# A minibinder against an antitoxin SocA-like Panacea domain

The binder covers a largely helical surface near the C-terminal end of the target, an antitoxin SocA-like Panacea domain-containing protein from the Patescibacteria group. This surface mixes exposed nonpolar side chains with polar and charged ones. The 88-residue minibinder meets it with two helices, helix 1 and helix 2, and neighbouring loops. All structures and binding effects described here are computed predictions, not measurements.

Target sequence: MALPQDKSKYINALLYFIKGCDNEKLGVMKLHKLLYYLDFISYRDRKKTVTGEVYLHLPKGPFASSLQDEIIPIAKKNKVMDHKEDSSEKYGKRNRFRALVEPDMTLFDDYEKELLAYLCKKFKSWKTEQMVAQTHVEAPWVFSEPSKRLRYKDADDISFFESAERC

Starting binder sequence: MSKLFKLLSFLESLNNLLKTIKRRAERNGGFGTKGDPEEYVDALADRFKVVFNDDDDDDDDDDDDAEKLKKIIEEKLQKLISILKIFQ

Computed backbone of the complex, before any changes:
Amino acid sequence: MALPQDKSKYINALLYFIKGCDNEKLGVMKLHKLLYYLDFISYRDRKKTVTGEVYLHLPKGPFASSLQDEIIPIAKKNKVMDHKEDSSEKYGKRNRFRALVEPDMTLFDDYEKELLAYLCKKFKSWKTEQMVAQTHVEAPWVFSEPSKRLRYKDADDISFFESAERC
Amino acid sequence: MSKLFKLLSFLESLNNLLKTIKRRAERNGGFGTKGDPEEYVDALADRFKVVFNDDDDDDDDDDDDAEKLKKIIEEKLQKLISILKIFQ
Repeated sequence: MALPQDKSKYINALLYFIKGCDNEKLGVMKLHKLLYYLDFISYRDRKKTVTGEVYLHLPKGPFASSLQDEIIPIAKKNKVMDHKEDSSEKYGKRNRFRALVEPDMTLFDDYEKELLAYLCKKFKSWKTEQMVAQTHVEAPWVFSEPSKRLRYKDADDISFFESAERC
Repeated sequence: MSKLFKLLSFLESLNNLLKTIKRRAERNGGFGTKGDPEEYVDALADRFKVVFNDDDDDDDDDDDDAEKLKKIIEEKLQKLISILKIFQ
């Protein structure tokens, strides 16, 4: 069963984050923020996104509009990911998502691989609310209207990952 | 140590935001929308306190370096209110 070609890159970025940022802090809300940084930093540097996602201005920061209602269902139907509540007392709370296959990294160029790895390393120890606070002082969220789209042209003030020397 | 890196990341982004607001005010004669500036900054200040007082590590919020960064961040949040009101 093959992933839809136009969703394959998005789903494999998601699988990368699920495996690379895996700890008790990883949930769906943190995935929204990781995808936001992936796409906005890519656009800051190269004027193109990785996933093509549209992000909405919600009270808890940037929200990937198709993640929960389209992308996760496709990934589950294609058996590359599942979504389970972890109720084991031995492990306490666990990652609510599990990657069933390794991400296909041949879909990403060297820049994208570097950015994916950087985001996992930077944010693995961050709580979701810390990432939300960070997004609330960044132009894409600040200069958008509630419930409206974040504008990719506002990505220039995101300072981390090579300090934004690219246009 | 990880608390300091998170505080530095937040401070760097806050400084960039202040610069962006000033730059946009010079070019467009106004700040974009955020609704009520005091509501926005109050919510941000509350979230900042929760984020940096409740870390997973053994880092304490009484660290001298962390306390200095928190004070600087609080001063810049007050400046943000003032700037947003000017361009409202």

Each design is compared with its parent, the best design up to that point. Substitutions are always in the binder, and residues numbered above 100 always belong to the target.

## The middle of helix 1

The first design carries Asn16→Asp. In the starting binder, Asn16 hydrogen-bonds to the backbone of the target's Asp157. The predicted effect is strongly negative, and the model finds no reliable placement for the binder. Aspartate has nearly the shape of asparagine, but it brings a negative charge close to Asp157, so repulsion is a likely cause.

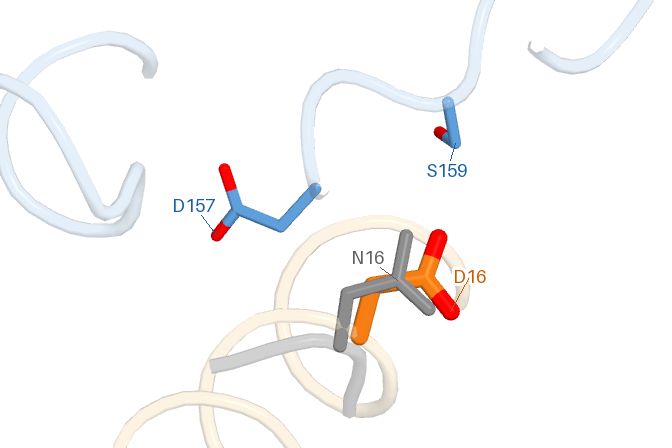
Asn16→Asp, overlaid on the parent's pose near Asp157 and Ser159, with the old side chain gray, the new one orange and target residues blue. These views use one predicted model apiece and draw its polar contacts as dashes; some don't hold up in repeat predictions, and the text doesn't count them.

Ser13→Met replaces a small side chain that hydrogen-bonds to the target's Gln134. By the model, this design is far less likely to bind, and its pose is uncertain. Methionine gives up the hydroxyl and probably needs more room than this spot against the target helix allows.

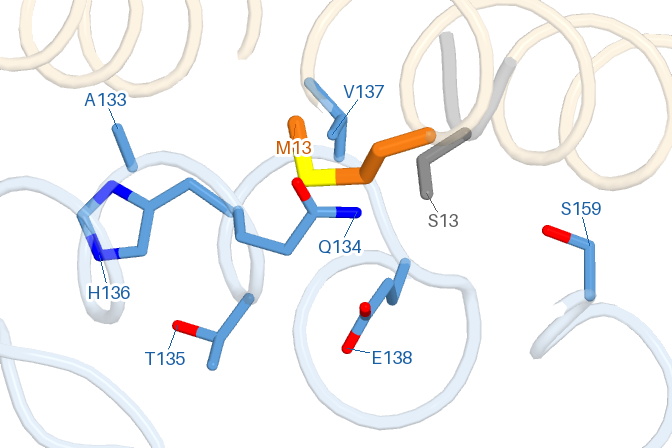
Ser13→Met, overlaid on the parent's pose beside target residues Ala133 to Glu138 and Ser159.

Leu17 rests against a hydrophobic patch formed by the target's Val137, Val142 and Phe143. Leu17→Phe is predicted to diminish binding sharply, leaving no dependable complex to inspect. Both side chains are nonpolar, so shape is the likely problem: a broad, rigid ring may not fit where the branched leucine does.

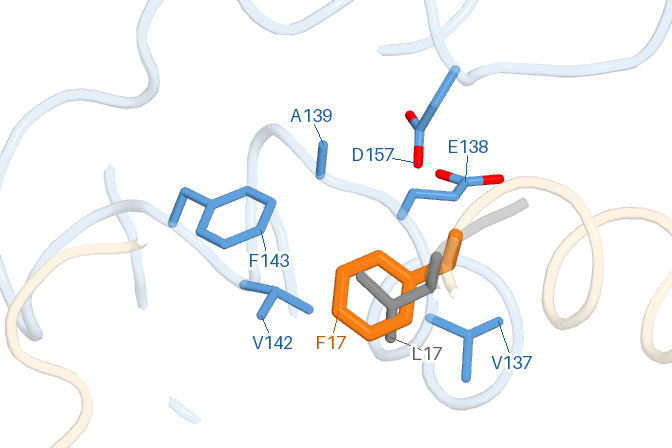
Leu17→Phe, with target residues including Val137, Val142 and Phe143.

## The connecting loop and the target's Gln130 region

Lys34→Tyr changes a residue in the loop between the binder's helices, where the lysine has no lasting contact with the target. The substitution is predicted to boost binding, and this design becomes the parent. Tyr34 only grazes Val142. An aromatic ring may suit the edge of the hydrophobic patch better than a flexible, charged chain, but so light a contact does not fully explain the gain.

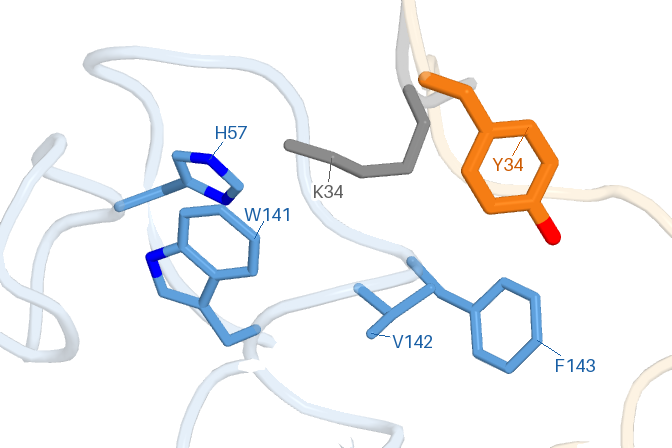
Lys34→Tyr, with the target's Trp141, Val142 and Phe143.

Near the start of helix 1, Lys6 lies along the target's Trp126 and Gln130 and hydrogen-bonds to Gln130 and the Ser125 backbone. Lys6→Asp is predicted to destabilize the complex severely, and no convincing pose emerges. Aspartate is probably too short to cover the tryptophan, and it cannot donate hydrogen bonds as lysine does.

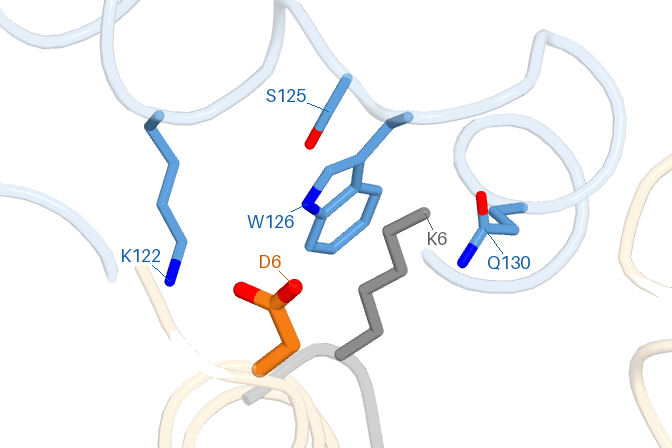
Lys6→Asp, with the target's Ser125, Trp126 and Gln130.

On helix 2, Arg47→Gln replaces a long, charged side chain that leans on the target's Val132 and Ala133. The model finds this design more likely to bind, so it is the new parent, carrying both Tyr34 and Gln47. The glutamine stays against Ala133 and forms a hydrogen bond with His136. Elsewhere, the binder's Thr33 settles onto Val142 and Phe143 and Tyr34 reaches Ser144, while Ser9 loses one hydrogen bond to Gln134. The gain may come from the new bond to His136, the closer fit of the loop, or both.

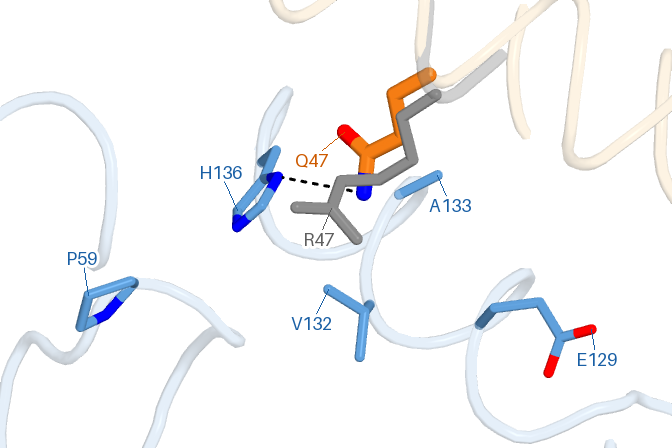
Arg47→Gln, with the target's Glu129, Val132, Ala133 and His136.

## Around the target's Trp126 and Trp141

The binder's Ser9 hydrogen-bonds to Lys122, touches Trp126 and bonds through its backbone to Gln134. For Ser9→His, the predicted effect is negative. Histidine trades these interactions for contact with the target's Phe160, and the distant Thr33 comes away from Val142 and Phe143. The ring may be too bulky for the serine's place, shifting the binder as a whole.

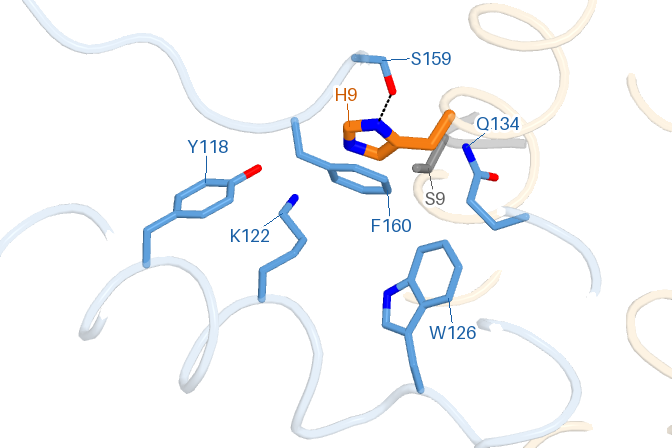
Ser9→His, with the target's Lys122, Trp126, Gln134 and Phe160.

Thr33→Pro alters the loop residue that sits on the target's Val142 and Phe143. Predicted binding is essentially unchanged, and the parent is retained. Proline still touches Val142 but no longer Phe143. The threonine hydroxyl appears dispensable, and a stiffer loop may make up for the smaller contact.

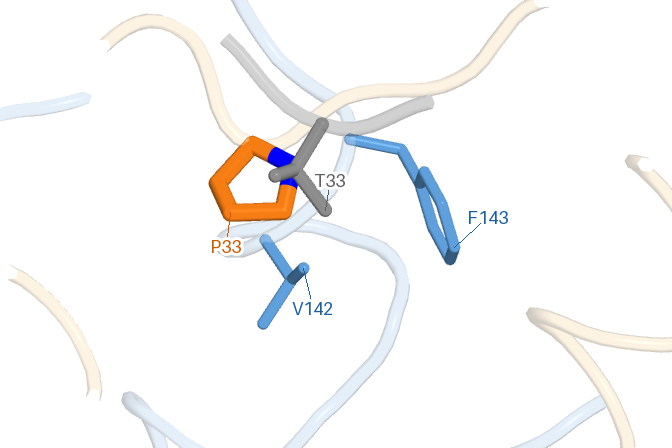
Thr33→Pro, with the target's Val142 and Phe143.

Tyr40, on helix 2, hydrogen-bonds to the backbone of the target's His136 and lies against Trp141. Tyr40→Leu makes the design much less likely to bind, by the model. Leucine holds no steady contact with the target, and Thr33 loses Phe143, although Ser9 regains its bond to Gln134. The site seems to need the reach of tyrosine, though this design cannot separate the value of the ring from that of the hydroxyl.

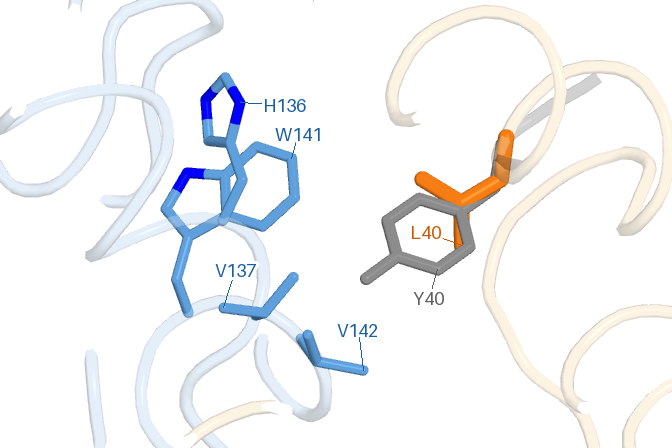
Tyr40→Leu, with the target's His136, Val137, Trp141 and Val142.

Ser9→Thr adds a methyl group to the residue that meets Lys122, Trp126 and Gln134. The predicted effect is neutral, so serine stays. Threonine keeps the Lys122 hydrogen bond and the Trp126 contact and also reaches Phe160, but lacks the backbone bond to Gln134. Together with the histidine result, this suggests that position 9 suits a small side chain with a hydroxyl.

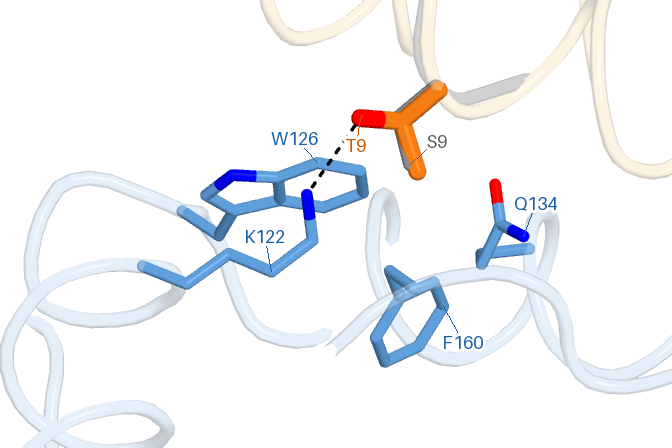
Ser9→Thr, with the target's Lys122, Trp126, Gln134 and Phe160.

## The target's Asp157 and Gln130 flanks

In the current parent, Asn16 hydrogen-bonds to the target's Ser159. Asn16→Val leaves predicted binding about where it was and is not carried forward. Valine rests against Asp157, while the binder's Ser9 recovers its Gln134 bond and Phe10 loses its packing against that residue. A hydrogen bond from position 16 seems optional, which supports charge as the trouble with aspartate.

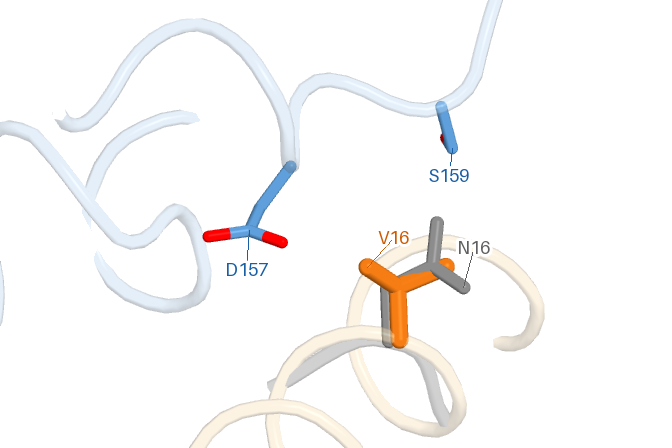
Asn16→Val, with the target's Asp157 and Ser159.

Lys6→Arg changes the side chain that spans the target's Ser125, Trp126 and Gln130. The model predicts no appreciable change in binding, and the parent keeps lysine. Arginine hydrogen-bonds to Ser125 and covers Trp126, though its Gln130 contacts are gone and Phe10 eases off Gln134. Unlike aspartate, both basic residues offer a long chain ending in hydrogen-bond donors, which is probably what this site needs.

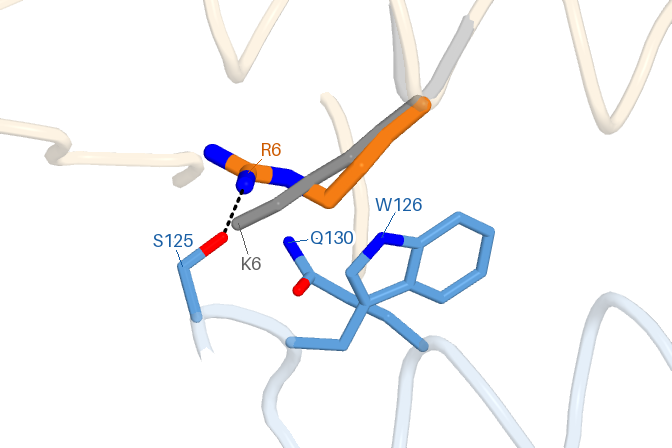
Lys6→Arg, with the target's Ser125, Trp126 and Gln130.

Phe52, toward the end of helix 2, presses against the target's Gln130. Phe52→Leu is predicted to destabilize the complex greatly, and the binder can no longer be placed with confidence. The known contact is modest for so large an effect. The ring may also brace the binder's own helices, but that is conjecture.

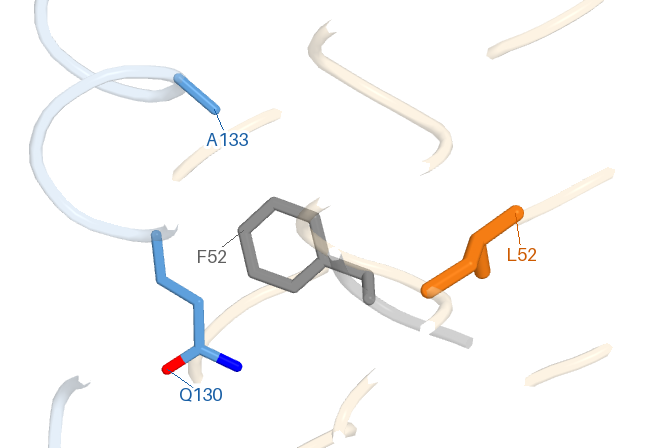
Phe52→Leu, with the target's Gln130 and Ala133.

Asn16→Thr puts a shorter polar side chain in place of the amide that bonds to Ser159. This design is about as likely to bind as the parent, by the model, and is set aside. Threonine touches Asp157 and Ser159, the binder's Arg24 gains a salt bridge to Asp157, and Ser9 regains its Gln134 bond. These added interactions bring no net predicted benefit, perhaps because the polar groups can interact just as well with water.

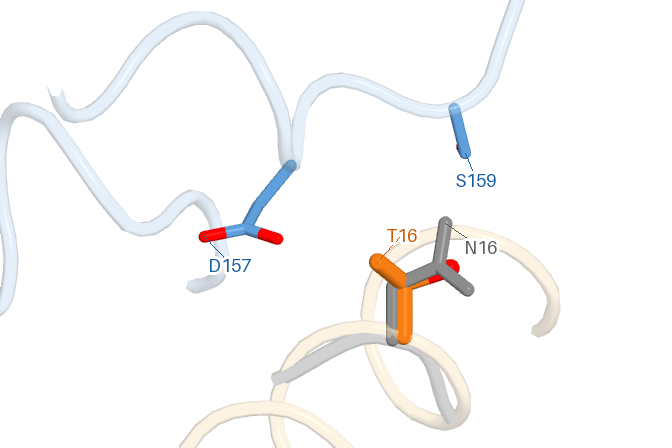
Asn16→Thr, with the target's Asp157 and Ser159.

## Along the length of helix 1

Arg24 lies across the target's Phe143 and forms a salt bridge with Asp154, although it also sits near the like-charged Arg151. Arg24→Ser is predicted to diminish binding. Serine makes no persistent target contact, and at Gln134 the Ser9 bond returns while the Phe10 packing is lost. The salt bridge and the cover over Phe143 apparently outweigh any repulsion from Arg151.

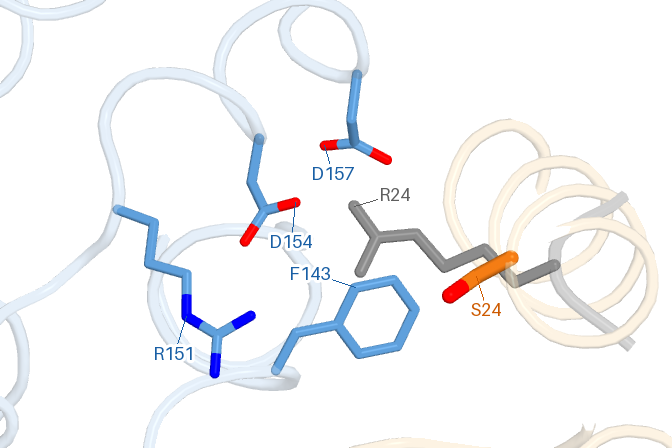
Arg24→Ser, with the target's Phe143, Arg151, Asp154 and Asp157.

Leu14→Glu changes a residue that only brushes the target's Val137. The predicted effect is large and negative, with no trustworthy pose. The loss of such a light contact is unlikely to account for this. More plausibly, glutamate puts a charge into nonpolar surroundings, either beside Val137 or between the binder's helices.

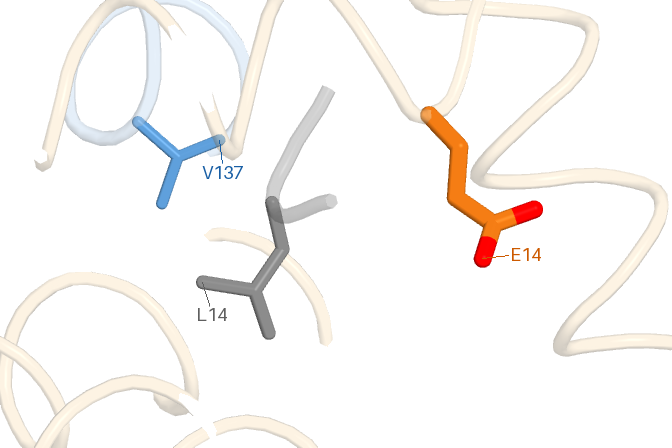
Leu14→Glu, overlaid on the parent's pose next to the target's Val137.

With Asn16→Tyr, an aromatic ring replaces the hydrogen-bond partner of Ser159. Binding is predicted to stay much the same, and the parent stands. Tyrosine lies against Asp157 and Ser159, and Ser9 again picks up its Gln134 bond. Position 16 thus accepts uncharged residues of quite different sizes, as expected at an open edge of the interface.

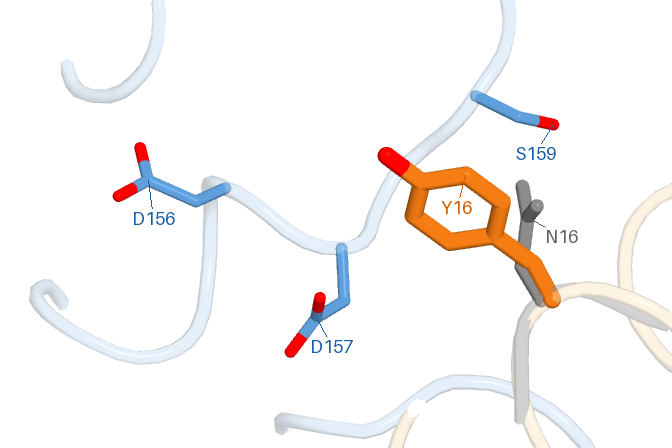
Asn16→Tyr, with the target's Asp156, Asp157 and Ser159.

Ser2, at the tip of helix 1, hydrogen-bonds to the target's Ser125. Ser2→Asn has a negligible predicted effect and is not kept. Asparagine makes only glancing contact with Ser125, suggesting that this peripheral hydrogen bond contributes little.

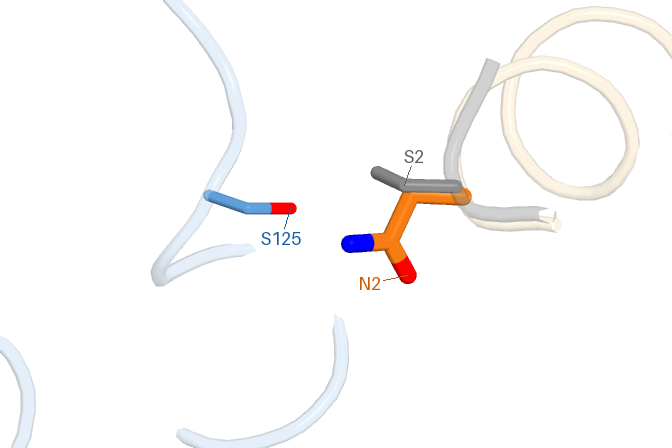
Ser2→Asn, with the target's Ser125.

## What the target surface favors

The best design overall is Lys34→Tyr/Arg47→Gln. It has a confidently modelled interface and is predicted to be far more likely to bind than the starting binder. In this complex, Tyr34 lies along the target's Phe143, Ser144, Glu145 and Pro146.

Final binder sequence: MSKLFKLLSFLESLNNLLKTIKRRAERNGGFGTYGDPEEYVDALADQFKVVFNDDDDDDDDDDDDAEKLKKIIEEKLQKLISILKIFQ

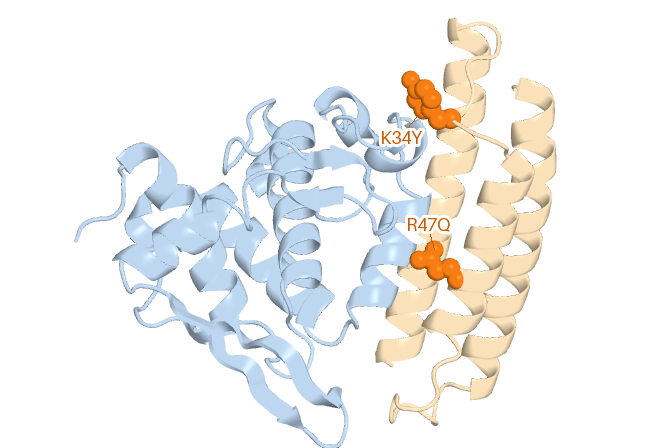
The final complex, with the target pale blue, the binder pale orange and the substituted side chains Tyr34 and Gln47 as orange spheres.

The predictions favor close-fitting nonpolar cover over the target's Val137, Val142 and Phe143. Leucine suits binder position 17 at the centre, with Leu14 alongside, tyrosine at 34 on the rim and arginine at 24 reaching over Phe143 to Asp154. Phe10, Ile21 and Leu44 also contact this patch, but their contributions are untested.

Along the target from Lys122 to His136, the predictions favor hydrogen-bonding side chains of the appropriate length: lysine or arginine at binder position 6, serine or threonine at 9, serine at 13, tyrosine at 40 and glutamine at 47. Phenylalanine is preferred at 52, next to Gln130. Positions 2, 16 and 33 allow more freedom, though none of the alternatives tried there improves predicted binding.

The changes to avoid, by the model, are acidic residues at 6, 14 and 16, extra bulk like that of His9, Met13 or Phe17, and smaller side chains at 24, 40 and 52.